Fitting a minibinder to the helices of a hemerythrin domain

The surface covered by this binder was mostly helical, a strip of aliphatic and aromatic side chains with charged residues at either end. It belonged to a hemerythrin domain-containing protein from a Myxococcales bacterium. Every structure and binding outcome here was predicted by computer, and none came from an assay.

The target sequence: MTPPGSVRQFLEDQHELLELRLVALERAVRAHALTDAGQRLAGFRGHLARYVRTEERLLFPMYDHVAAAAVESTATATPTARMRDEHAGLGRLVAEIGGLLARGDADTSLLALGTLRSLLLVHGTKEAWIIYPRVAGALSTTMEDALVSDLRAGVPLAC

The starting minibinder, 66 residues long: MVEEMQKLVDEAQELVKEGNKESIPEVYDKGYTLAWMMEYIDPEDQEEFHDKMDDIPDEVEDYKRR

Computed backbone of the complex, before any changes:
Amino acid sequence: MTPPGSVRQFLEDQHELLELRLVALERAVRAHALTDAGQRLAGFRGHLARYVRTEERLLFPMYDHVAAAAVESTATATPTARMRDEHAGLGRLVAEIGGLLARGDADTSLLALGTLRSLLLVHGTKEAWIIYPRVAGALSTTMEDALVSDLRAGVPLAC
Amino acid sequence: MVEEMQKLVDEAQELVKEGNKESIPEVYDKGYTLAWMMEYIDPEDQEEFHDKMDDIPDEVEDYKRR
């Protein structure tokens, strides 16, 4: 029942697509089809990079704007600062997996892919329960529709 | 930590089931706390709680009444 065109639907759609790519990648590594796995990793990396960029350019600044009046955290880092750090960590892990696949190390690649899956799952949970609710609560439906349109433009679904 | 997280999930589900608009901020507060707790538990438990939190009705936004 998530409304079409909402920020929540955008986030769910992107994580579903990334998960589908990750499942296909894991299958290729388990089958020892490492050239195919490398190509699938490159596609995953490109999709992740565009998704991260659109969040950091559009979604996170909106969160920071609306949250500034509330002073949400007693910790030294804001939620979006933590999320940006997590984005960097995801990128580093993807690069590490690329190196492992290039060296033919399927077993270590599978372990690292499991870690990537876990990090993405937790990261998406924070988007759904920390980032999205504050943004959605501060925006009219019209403003949210415009934000979602801009977010989607940054992550084209076409090949 | 898992027992504490399960209590929060149960409480959030009960609040949504009651359907009171005044409870929406509390549902979000519980989801907020759960999201930060997720990184401190084992991967198998993370998958379990991700599924449980995903089952907290998406209708939290419907209570907002657009």

Along the target's strip lay Leu121, Val122, Thr125, Trp129, Ile130, Tyr132 and Pro133, with Arg82, Glu86 and Lys126 forming one charged cluster and Arg8 and Glu12 another. The binder met this surface with its second and third helices. A script chose the mutations, and each candidate was built from and compared with the best design so far, called the reference.

Candidate 1. The binder was changed by two mutations, tryptophan 36 to valine in helix 2 and methionine 53 to isoleucine in helix 3. Trp36 had rested against the target's Pro79, Arg82, Lys126 and Ile130, and Met53 against Thr125 and Trp129. What followed for predicted binding was impairment, so the reference stayed. Val36 made no lasting contact and Ile53 kept only Trp129. The branched replacements probably lacked reach, and new contacts from the binder's Val27 to Trp129 and Asp54 to Arg8 did not compensate.

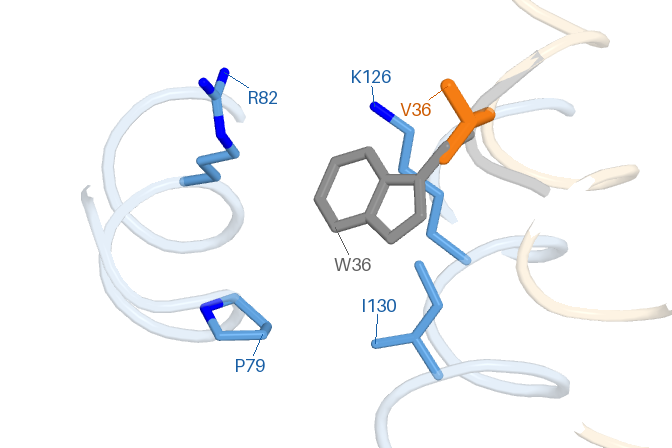
Tryptophan 36 to valine, with the old side chain in gray, the new one in orange, and target residues Pro79, Arg82, Lys126 and Ile130 in blue. The close-ups each come from a single predicted structure, whose polar contacts are dashed; the text goes by what most predictions agree on, which may be fewer bonds.

Candidate 2. Glutamine 46 to alanine shortened a helix 3 residue that had hydrogen-bonded to the target's Ser118 and leaned on Val122. The mutation seemed to diminish predicted affinity greatly and was dropped. The binder could no longer be placed reliably on the target. Alanine's methyl group cannot make that hydrogen bond, so an anchor may have been lost.

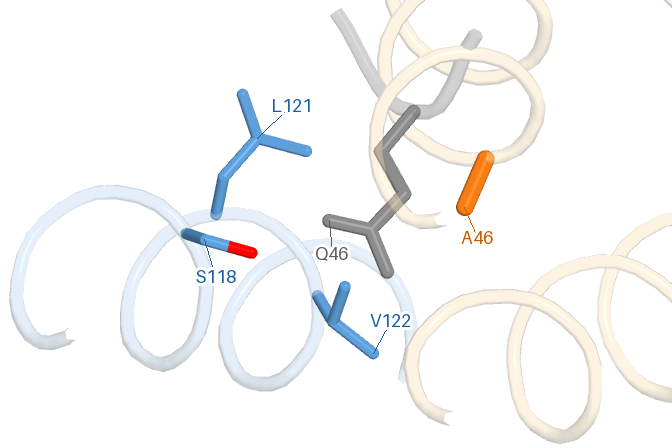
Glutamine 46 to alanine, overlaid on the reference pose, with target residues Ser118, Leu121 and Val122.

Candidate 3. Glycine 31 to isoleucine in helix 2 came with aspartate 62 to methionine in helix 3. Gly31 had just grazed the target's Trp129, while Asp62 had no regular partner. Put simply, the pair made the modelled binder stick far less tightly, and it was discarded. No dependable binding arrangement emerged. Isoleucine may have crowded Trp129, though neither mutation was tested alone.

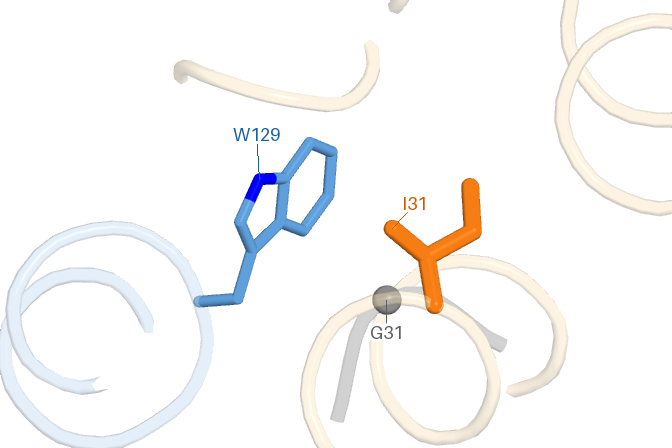
Glycine 31 to isoleucine, overlaid on the reference pose, beside the target's Trp129.

Candidate 4. Threonine 33 to aspartate put a negative charge on a helix 2 position that had no lasting contact with the target. The variant probably bound more strongly, according to the prediction, and became the reference. Asp33 found no stable partner on the target either, so the contacts did not explain the gain.

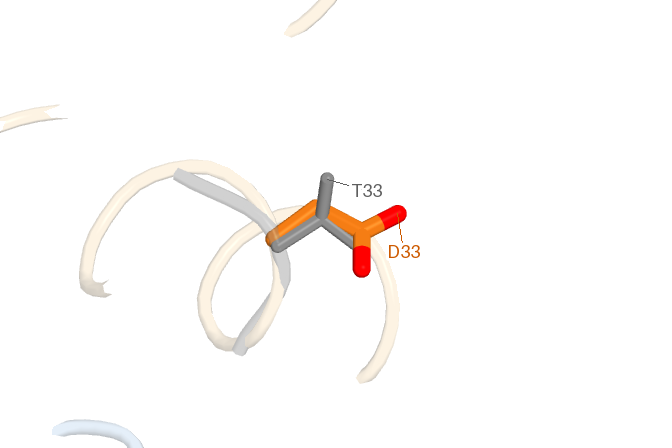
Threonine 33 to aspartate, with no target residue near enough to draw.

Candidate 5. Alanine 35 to tyrosine enlarged a helix 2 residue that had nestled among the target's Thr125, Lys126 and Ile130. Predicted binding deteriorated sharply versus the reference, and alanine stayed. The binder's position became uncertain, most likely because a space suited to a methyl group could not hold an aromatic ring.

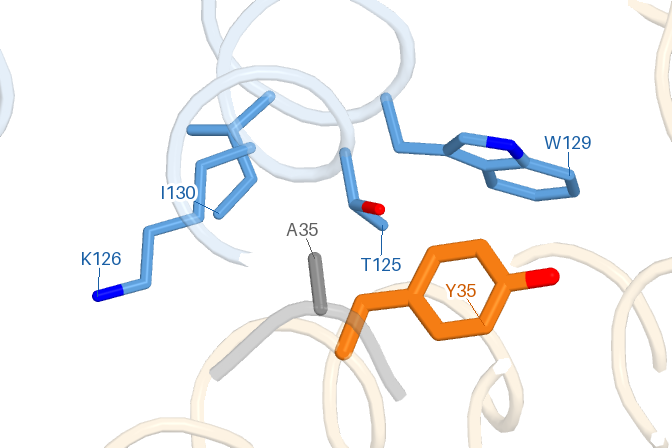
Alanine 35 to tyrosine, with target residues Thr125, Lys126, Trp129 and Ile130.

Candidate 6. Glycine 31 to glutamate was paired with glutamate 39 to aspartate, both in helix 2. Gly31 had brushed the target's Trp129, and Glu39 had formed salt bridges with Arg82 and Lys126 while lying near the like-charged Glu86. Of the two designs, the better predicted binder was the reference, by far. The variant had no trustworthy pose. Glutamate may have been too bulky at 31, or aspartate, one carbon shorter than glutamate, too short for the bridges at 39.

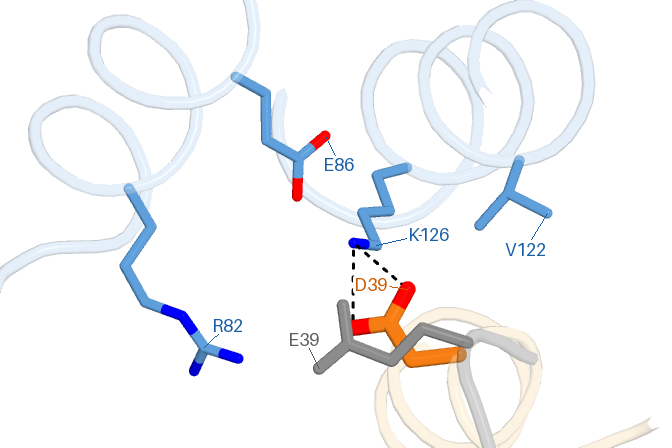
Glutamate 39 to aspartate, with target residues Arg82, Glu86, Val122 and Lys126.

Candidate 7. The mutation was tyrosine 28 to tryptophan, at a helix 2 position that had lain against the target's Trp129 and Pro133. What followed for computed binding was essentially no net effect, and tyrosine was kept. Trp28 touched only Pro133, while elsewhere the binder's Lys64 gained hydrogen bonds to the target backbone at Ala136 and Leu139. Gains and losses may have cancelled.

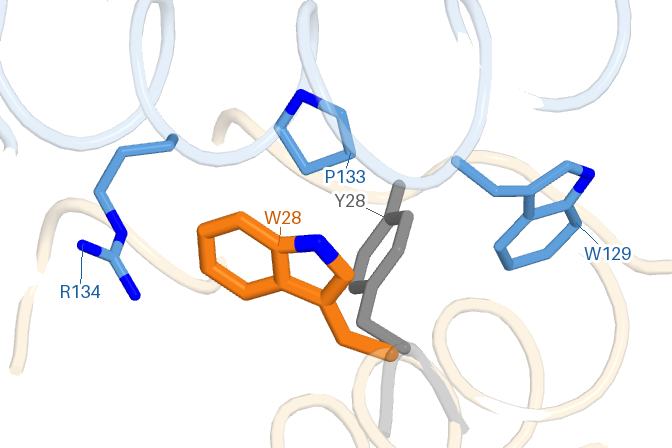
Tyrosine 28 to tryptophan, with target residues Trp129, Pro133 and Arg134.

Candidate 8. Methionine 53 to glutamate and glutamate 61 to leucine both fell in helix 3. Met53 had covered the target's Thr125 and Trp129, whereas Glu61 had no persistent contact in this reference. The pair seemed to diminish predicted affinity severely and was set aside. The binder shifted on the target, with Glu53 touching and hydrogen-bonding to Trp129 and Leu61 skimming Tyr132 and Glu144. Putting a charge in a largely nonpolar spot plausibly cost more than the hydrogen bond returned.

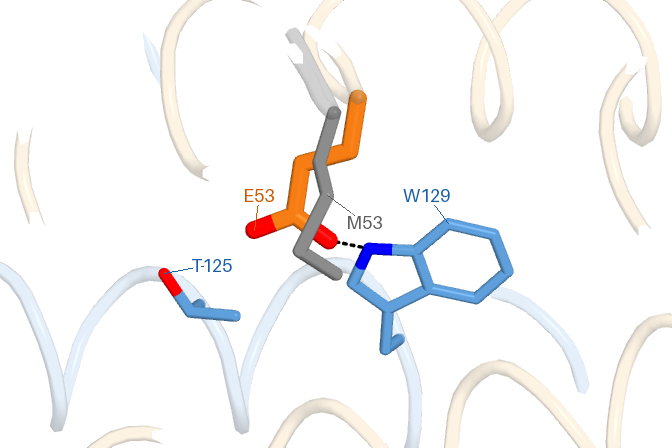
Methionine 53 to glutamate, with target residues Thr125 and Trp129.

Candidate 9. Glutamate 39 to tryptophan came with methionine 53 to threonine. Glu39 had paired with the target's Arg82 and Lys126, and Met53 had pressed on Thr125 and Trp129. In short, the binder was expected to stick much less tightly, and the reference stood. No reliable complex was found. Tryptophan cannot form salt bridges and threonine offers less nonpolar surface than methionine, so either could have been responsible.

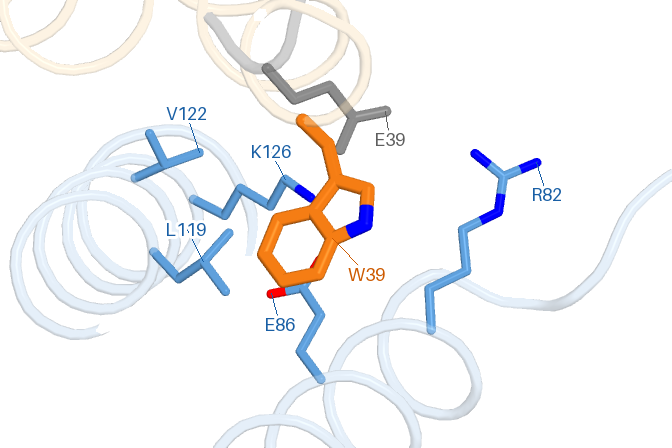
Glutamate 39 to tryptophan, with target residues Arg82, Glu86, Leu119, Val122 and Lys126.

Candidate 10. Tryptophan 36 to isoleucine, on its own, replaced the ring that had spanned the target's Pro79, Arg82, Lys126 and Ile130. The variant probably bound less strongly, going by the computation, and was not kept. Ile36 only grazed the last three of those. Tryptophan's broad, flat face likely suited the long arginine and lysine side chains in a way that a compact aliphatic group could not.

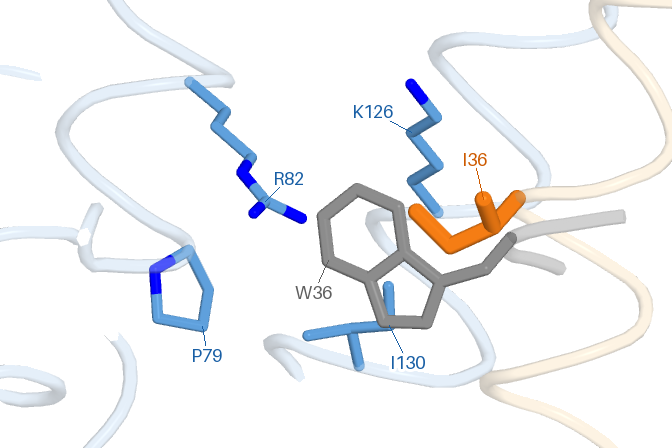
Tryptophan 36 to isoleucine, with target residues Pro79, Arg82, Lys126 and Ile130.

Candidate 11. Valine 27 to isoleucine accompanied tryptophan 36 to aspartate in helix 2. Val27 had lightly touched the target's Trp129, and Trp36 had covered the patch around Arg82. Modelled binding deteriorated steeply versus the reference, which was retained. Ile27 remained marginal, and Asp36 formed a salt bridge with Arg82 but lost the packing. A complementary charge was apparently no substitute for the large ring.

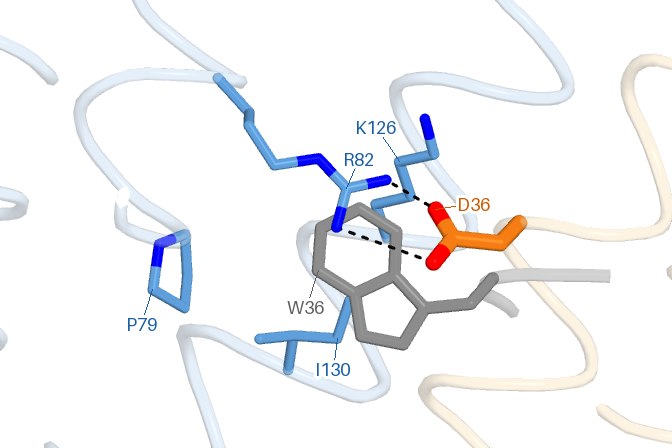
Tryptophan 36 to aspartate, with target residues Pro79, Arg82, Lys126 and Ile130.

Candidate 12. Methionine 38 to leucine in helix 2 was combined with proline 57 to glutamate in helix 3. Met38 had sat against the target's Val122 and Thr125, and Pro57 against Arg8 and Trp129. Of the two designs, the better predicted binder was the variant, which became the reference. Both new residues kept those contacts, and Glu57 added a salt bridge to Arg8, though close to the target's negative Glu12. That bridge, the removal of a proline from a helix, or leucine's fit could each have helped.

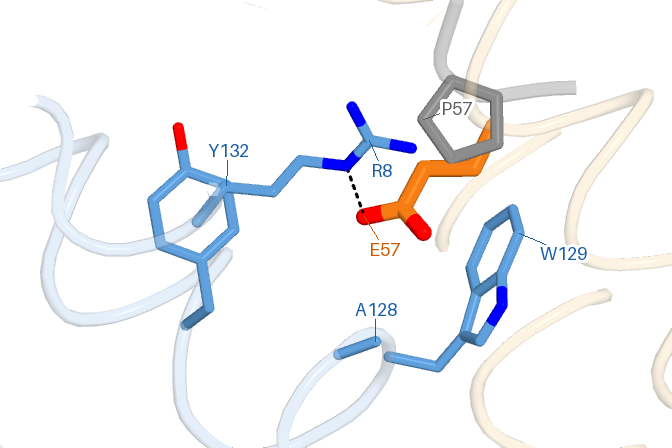
Proline 57 to glutamate, with target residues Arg8, Ala128, Trp129 and Tyr132.

Candidate 13. The binder was changed by valine 16 to alanine and glutamate 57 to methionine. Val16, in helix 1, had no regular target contact, while Glu57 had engaged the target's Arg8 and Trp129 near Glu12. What followed for predicted binding was enhancement, and both mutations were carried forward. Met57 lay across Arg8, Trp129 and Tyr132. The binder's Asp54 picked up a salt bridge to Arg8, and its Glu61 hydrogen-bonded to Tyr132. Wider packing and less repulsion from Glu12 were plausible causes, though Ala16 may have contributed.

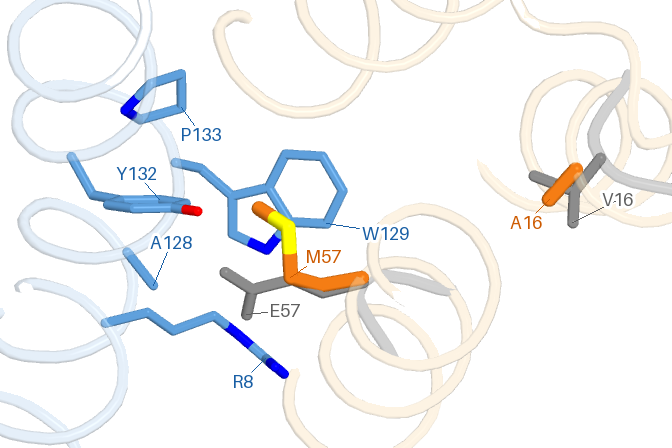
Glutamate 57 to methionine and valine 16 to alanine, with target residues Arg8, Ala128, Trp129, Tyr132 and Pro133.

Candidate 14. Tryptophan 36 to methionine was tried with glutamate 61 to methionine. Trp36 had rested on the target's Pro79, Arg82, Lys126 and Ile130, and Glu61 had touched Arg8 and hydrogen-bonded to Tyr132. Together they seemed to diminish computed affinity drastically, and both were rejected. With no convincing pose to inspect, the missing ring and the missing hydrogen bond were both suspects.

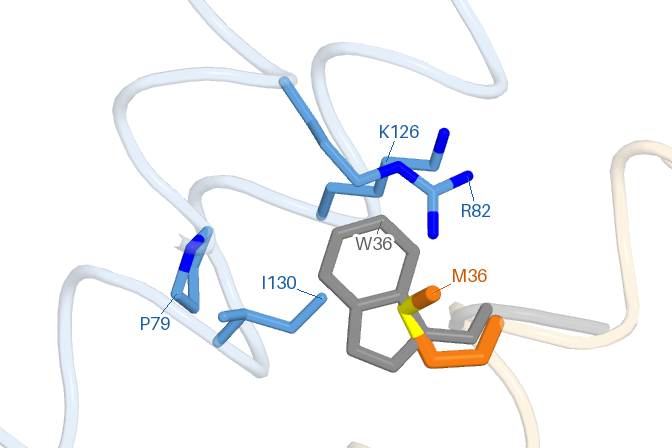
Tryptophan 36 to methionine, overlaid on the reference pose, with target residues Pro79, Arg82, Lys126 and Ile130.

Candidate 15. Tyrosine 28 to leucine exchanged the ring beside the target's Trp129 and Pro133 for an aliphatic group. Put simply, the binder was predicted to stick about as before, so the reference stayed. Leu28 reached both residues, suggesting that nonpolar bulk served here without being aromatic.

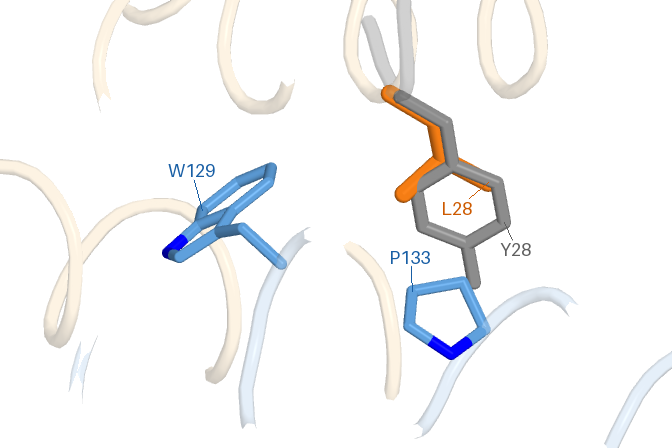
Tyrosine 28 to leucine, with target residues Trp129 and Pro133.

Candidate 16. Histidine 50 to methionine altered a helix 3 residue that had leaned on the target's Leu121 and hydrogen-bonded to Thr125. The variant probably bound about as strongly in the model, and was not adopted. Met50 spread over Leu121, Val122 and Thr125, but the binder lost its links from Ala35 to Thr125, Gln46 to Ser118 and Asp54 to Arg8. The added packing may have offset those losses.

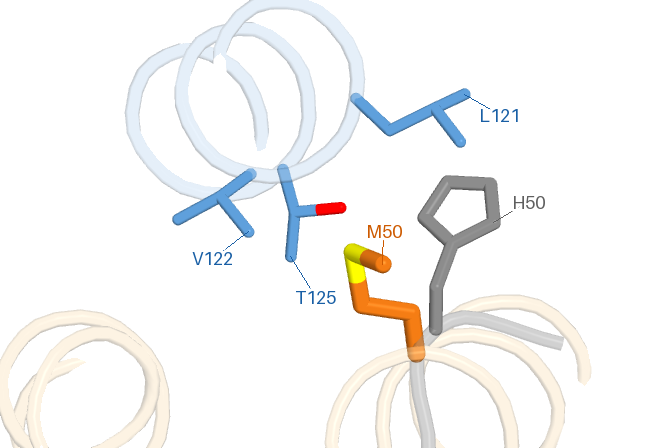
Histidine 50 to methionine, with target residues Leu121, Val122 and Thr125.

Candidate 17. Glutamate 47 to glycine removed a helix 3 side chain at a position that had brushed the target's Leu121. Predicted binding held roughly steady versus the reference, and glutamate remained. Gly47 made the same faint contact, so the side chain probably added little to the interface.

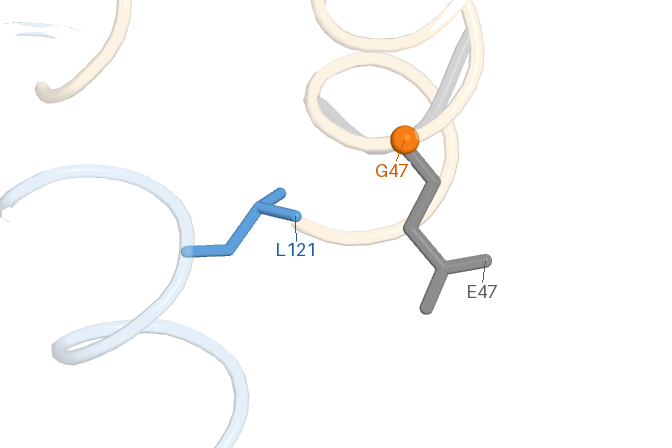
Glutamate 47 to glycine, beside the target's Leu121.

The best design overall was candidate 13, which had a confidently modelled interface and was predicted to bind far better than the start. It carried valine 16 to alanine, threonine 33 to aspartate, methionine 38 to leucine and, by way of glutamate, proline 57 to methionine.

Its sequence: MVEEMQKLVDEAQELAKEGNKESIPEVYDKGYDLAWMLEYIDPEDQEEFHDKMDDIMDEVEDYKRR

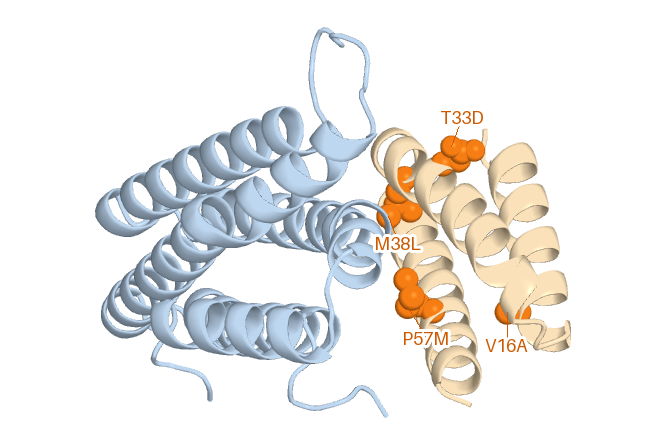
The whole final complex, with the target in pale blue, the binder in pale orange and the side chains that differ from the start as orange spheres.

The predictions favored a binder that covered the target's central strip with mostly nonpolar side chains. The binder's Val27, Tyr28, Met53, Ile56 and Met57 gathered around the target's Trp129, while Tyr32 met Ile130 and Leu38 met Val122 and Thr125. Single mutations gave the clearest preferences: a large aromatic at binder position 36, a small residue at 35, and glutamine at 46, within reach of the target's Ser118. Aspartate at 33 was also favored, for reasons the contacts did not reveal.

Toward the edges, the favored design paired its Glu39 with the target's Arg82 and Lys126, its Asp54 and Asp58 with Arg8, and its Glu61 with Tyr132. Binder positions 28, 47 and 50 tolerated the replacements tried. The predictions argued against shrinking Trp36, putting a ring at 35 or trimming Gln46. Less certainly, because those mutations came in pairs, they also argued against adding bulk at Gly31, shortening or neutralizing Glu39, and swapping Met53 for a branched or charged side chain.